Biochemist: Which surface does this minibinder cover on the YokE-like PH domain-containing protein from Loigolactobacillus bifermentans?

The target sequence: MLEPVSHGSIWDEVIEMNTYLEIIENQQAQFCYTNLYFTADSLQLTYTAGKQSTRRDTLDLTQIKQGIQDEFLGATRISFHYGDREYVFFSQGNGIIEYLTDHLGDQLVKIARTENAS

The starting binder: SRRRRELVREIEEAFRRFPQRIQNEYRDLLRELRRAVEEDDDDRIYDTINRILRRIREEGDPDLQRIFELLFELLAQL

Structural biologist: Mostly strands, with some adjoining loop residues. Binder helices 3 and 4 cover a hydrophobic patch that includes target Y20, F31, F72, L73 and F90, along with the polar E22, Q30 and K51. Both chains have an F72. All structures and outcomes here are computed predictions, judged at the interface rather than measured.

Biochemist: What happens with N to F at position 50 and F to Y at position 68 of the binder?

Structural biologist: Predicted affinity is much lower, so the start remains the incumbent, our best design so far. Binder N50 hydrogen-bonds to the target F31 backbone, and binder F68 nestles against target F31, F72, L73 and F90. The variant cannot be placed reliably, so its contacts are unknown.

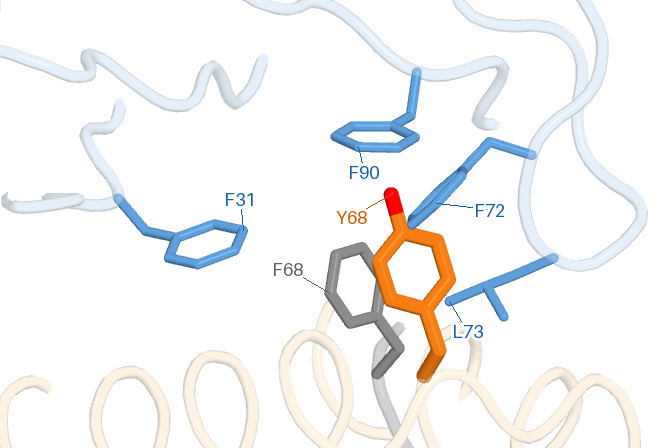
F to Y at position 68, with the old side chain gray, the new one orange, and target F31, F72, L73 and F90 blue. Throughout, dashed lines are the polar contacts of just the one model drawn; the text goes by what most predictions agree on, which may be fewer bonds.

Biochemist: And N to Q at position 50 with Q to G at position 65?

Structural biologist: Predicted affinity is higher, and both substitutions carry forward. The longer amide of Q50 keeps the backbone hydrogen bond and packing with target F31, while G65 gives up most contact with target L73. Binder D43 and Y46 lose hydrogen bonds to the target backbone, so the contacts don't explain the gain.

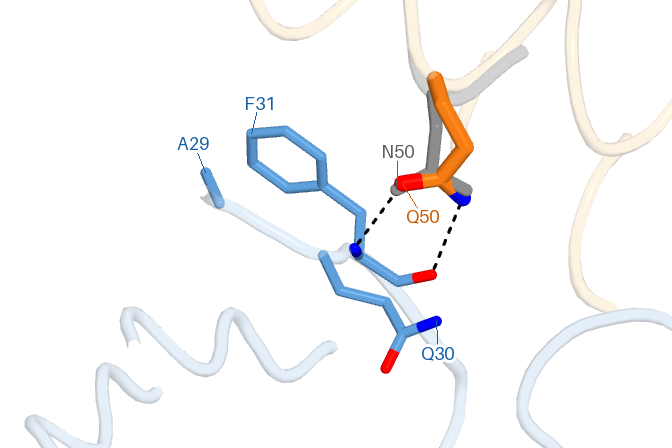
N to Q at position 50, beside target A29, Q30 and F31.

Biochemist: What about R to Y at position 57 and E to Y at position 73?

Structural biologist: This variant has far lower predicted affinity. Y57 hydrogen-bonds to target E22 and R77, and Y73 reaches target Y33, but the salt bridge from R57 to target E22 disappears. Binder R54, F68 and F72 also lose some packing. Those losses may outweigh the additions.

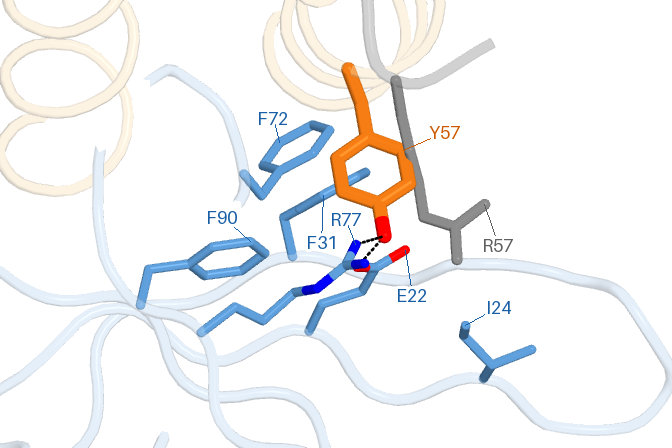
R to Y at position 57, among target E22, F31, F72, R77 and F90.

Biochemist: How do F to Y at position 72 and E to R at position 73 fare?

Structural biologist: They lower predicted affinity. Binder F72 rests against target Y20, F31 and F90; tyrosine gains a hydrogen bond to the target L21 backbone but loses target F90. Position 73 only grazes target Y20 either way. The polar bond may be a poor trade for aromatic packing.

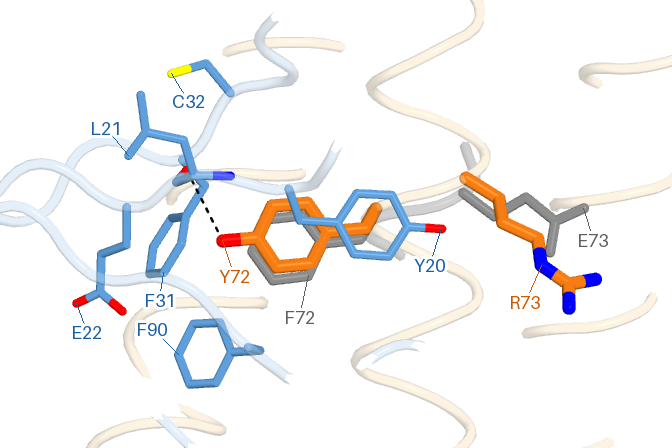
F to Y at position 72 and E to R at position 73, near target Y20, L21, F31 and F90.

Biochemist: D to R at position 61, with P to W at position 62?

Structural biologist: Predicted affinity is much lower. Loop position 61 loses its faint contact with target L73, while W62 settles against target F72 and L73. However, binder F68 leaves target F72, and binder F72 leaves target F90, suggesting that the new bulk displaces existing packing.

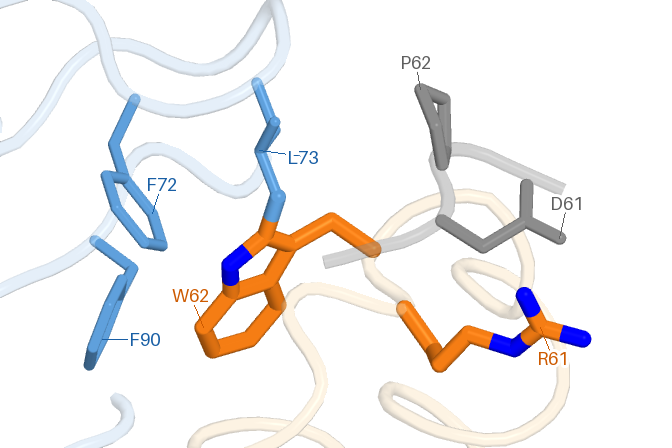
P to W at position 62 and D to R at position 61, near target F72, L73 and F90, with the old binder overlaid on the new pose.

Biochemist: What of D to E at position 61 and F to V at position 72?

Structural biologist: The pair gives far lower predicted affinity. Position 61 still just brushes target L73. V72 keeps target Y20 and gains Y33 but loses F31 and F90, and binder F68 changes partners too. Valine is probably too small to span the aromatic patch.

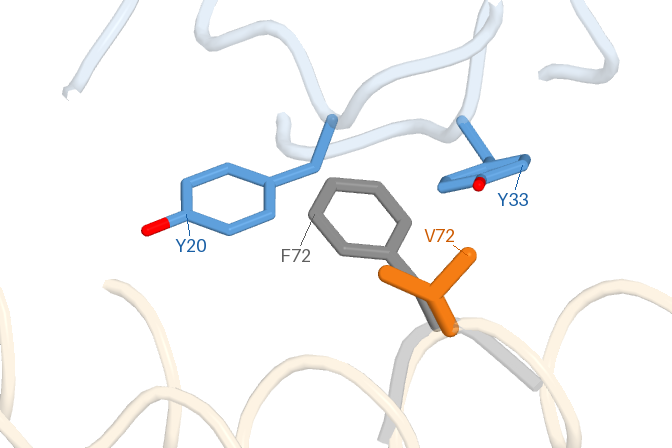
F to V at position 72, near target Y20 and Y33, with the old binder overlaid on the new pose.

Biochemist: And D to W at position 43 with Y to S at position 46?

Structural biologist: Predicted affinity is lower. W43 still lies against target K51 but cannot form the incumbent's salt bridge with it. Binder Y46 hydrogen-bonds to target Q30 and covers target A49 and G50, whereas serine makes no lasting contact. Either loss could matter.

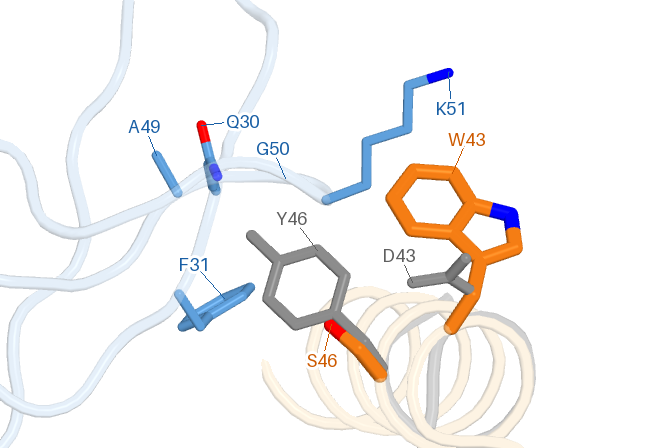
Y to S at position 46 and D to W at position 43, beside target Q30, A49, G50 and K51.

Biochemist: How about Y to K at position 46 and G to A at position 65?

Structural biologist: That lowers predicted affinity. K46 keeps a hydrogen bond to the target G50 backbone but loses tyrosine's packing and its bond to target Q30. A65 hardly reaches target L73, and binder F68 loses target F31. A flat ring plausibly suits the small residues beneath position 46 better.

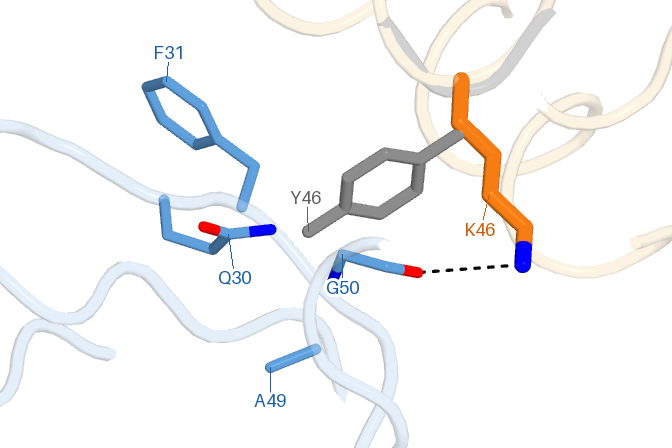
Y to K at position 46, with target Q30, F31, A49 and G50.

Biochemist: F to I at position 72, plus A to W at position 76?

Structural biologist: Predicted affinity is far lower, and no dependable pose emerges. In the incumbent, binder F72 covers the aromatic patch and A76 sits against target Y33. Removing the ring, crowding target Y33 with tryptophan, or both could spoil the fit.

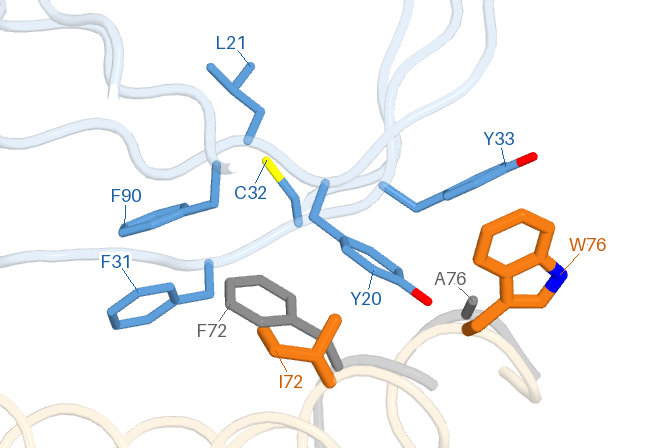
F to I at position 72 and A to W at position 76, near target Y20, F31, Y33 and F90.

Biochemist: What comes of D to P at position 43 and L to F at position 75?

Structural biologist: Much lower predicted affinity. P43 touches target K51 without the salt bridge, and F75 meets target F31 and C32 just as leucine does. The contacts hardly explain so large a drop, though proline may disturb helix 3 or the ring may fit poorly.

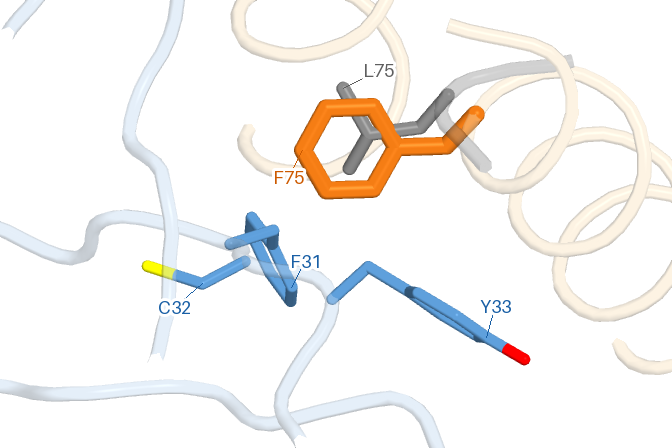
L to F at position 75, beside target F31, C32 and Y33.

Biochemist: And P to N at position 62 alone?

Structural biologist: Predicted affinity is essentially unchanged, so the incumbent stays. Where proline only skims target L73, asparagine packs against it and hydrogen-bonds to the target G74 backbone. Binder R54 loses packing with target A29, perhaps offsetting that.

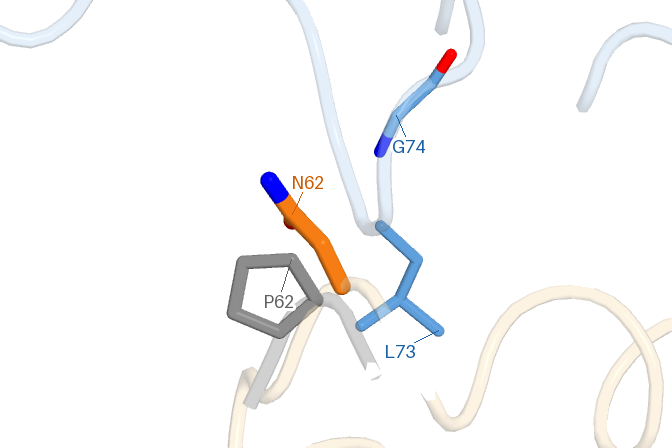
P to N at position 62, with target L73 and G74.

Biochemist: What about Q to W at position 50 and R to Y at position 54?

Structural biologist: Predicted affinity is much lower, with the binder's placement uncertain. Binder Q50 and R54 hydrogen-bond to the backbone of target F31 and A29, respectively. Bulky rings probably cannot reach those strand atoms as flexible polar side chains do.

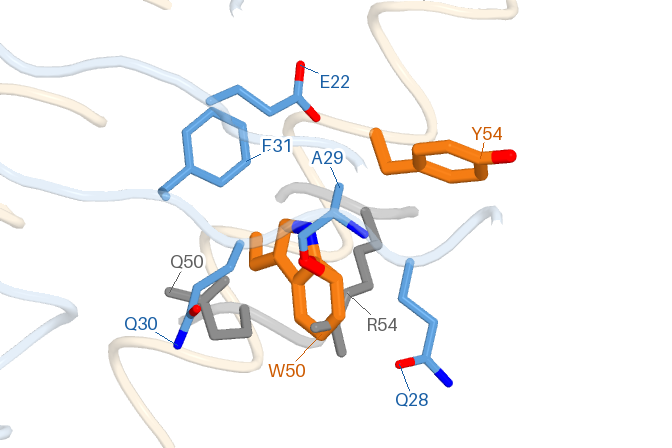
Q to W at position 50 and R to Y at position 54, near target Q28, A29, Q30 and F31.

Biochemist: How does R to K at position 57 fare?

Structural biologist: Its predicted affinity is higher, making this the incumbent. Lysine keeps the salt bridge to target E22 and packing with target F72, though it loses target F31. Arginine's close approach to the positive target R77 is gone, so the likely benefit is less repulsion with the attraction preserved.

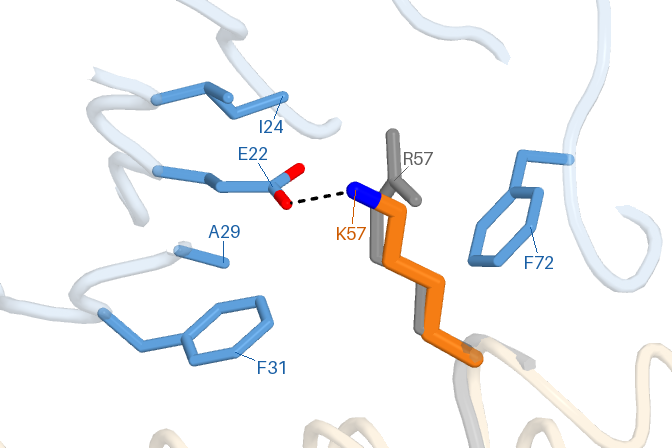
R to K at position 57, among target E22, I24, F31 and F72.

Biochemist: D to E at position 61, together with F to L at position 72?

Structural biologist: Predicted affinity comes out lower. E61 stays on the fringe of target L73. L72 holds target Y20 and F31 but misses F90, as tyrosine and valine do, which suggests that hydrophobicity without phenylalanine's shape is insufficient.

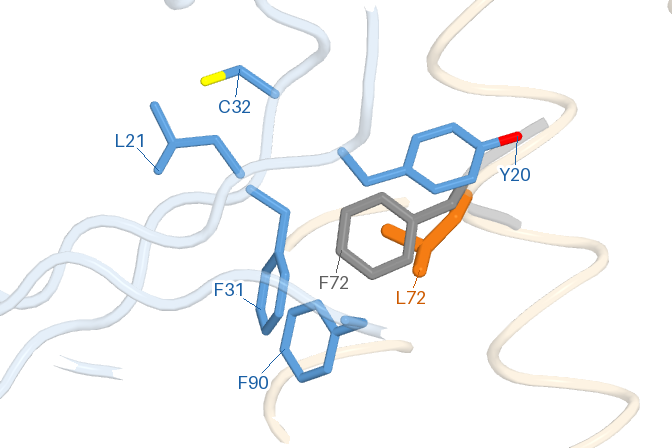
F to L at position 72, with target Y20, F31 and F90.

Biochemist: And F to Y at position 68 with E to F at position 73?

Structural biologist: This variant's predicted affinity is far lower. F73 gains packing with target Y20, but Y68 loses target F31 and binder F72 loses target F90. The hydroxyl may be unwelcome in this nonpolar spot, although neither variant containing Y68 isolates it.

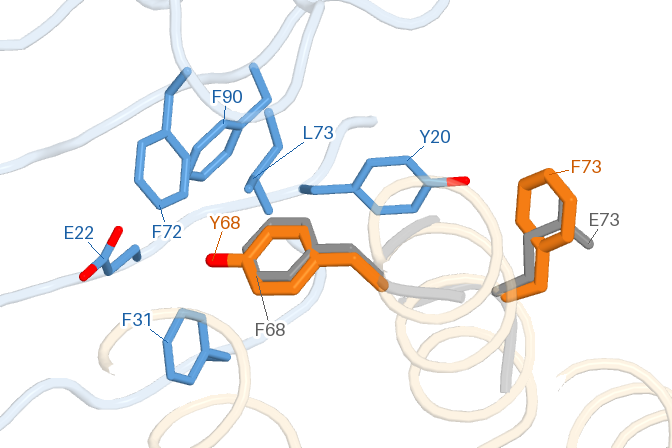
F to Y at position 68 and E to F at position 73, near target Y20, F31, F72, L73 and F90.

Biochemist: What does L to A at position 53 do?

Structural biologist: It makes predicted affinity much lower. Alanine still touches target F31, and binder F72 even gains target C32, so the contact partners alone don't reveal why. Leucine presumably fills space against the ring that a methyl group leaves empty.

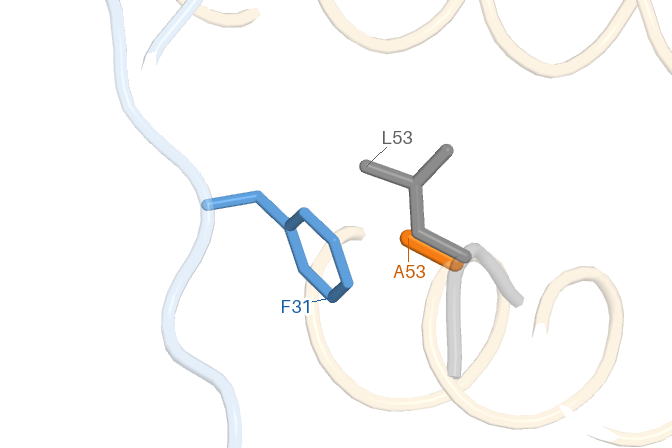
L to A at position 53, beside target F31.

Biochemist: How about E to M at position 69 and E to Q at position 73?

Structural biologist: Predicted affinity is higher, and both substitutions are kept. E69 scarcely meets target Y20 and S91, whereas methionine lies against target Y20 and F90. Q73 remains marginal to target Y20. Extending the hydrophobic cover seems the likely reason, though removing either negative charge could contribute.

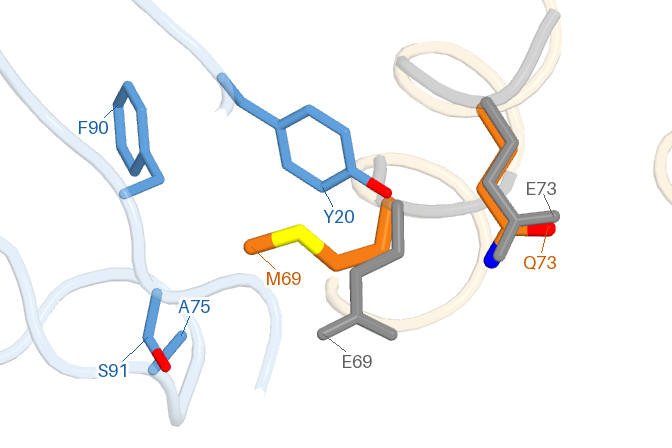
E to M at position 69 and E to Q at position 73, near target Y20, F90 and S91.

Biochemist: Which design is best overall?

Structural biologist: The one carrying Q50, K57, G65, M69 and Q73, with much higher predicted affinity than the start and a confidently modelled interface.

Its sequence: SRRRRELVREIEEAFRRFPQRIQNEYRDLLRELRRAVEEDDDDRIYDTIQRILRRIKEEGDPDLGRIFMLLFQLLAQL

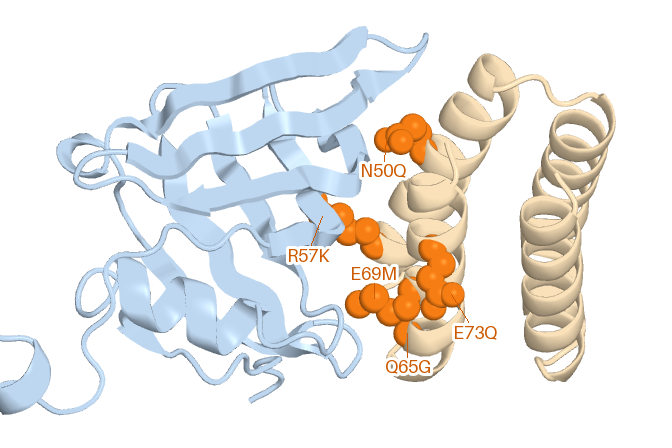
The final complex, with the target pale blue, the binder pale orange and side chains that differ from the start as orange spheres.

Biochemist: So what does this target want from a binder?

Structural biologist: The predictions favor closely fitted hydrophobic side chains over target Y20, F31, F72, L73 and F90: leucine at binder position 53, phenylalanines at 68 and 72, and methionine at 69. Binder L75 and the small A76 continue that surface onto target C32 and Y33.

Around it, they favor specific polar partners: binder D43 by target K51, Y46 over target Q30, A49 and G50, Q50 and R54 bonding to the strand backbone, and K57 pairing with target E22 while staying clear of target R77. The evidence is cleanest for positions 53 and 57, where substitutions occur alone.

They disfavor shrinking the core side chains, adding hydroxyls to its phenylalanines, and replacing the polar partners with bulky rings. New contacts at the rim tend not to raise predicted affinity when the central aromatic packing suffers.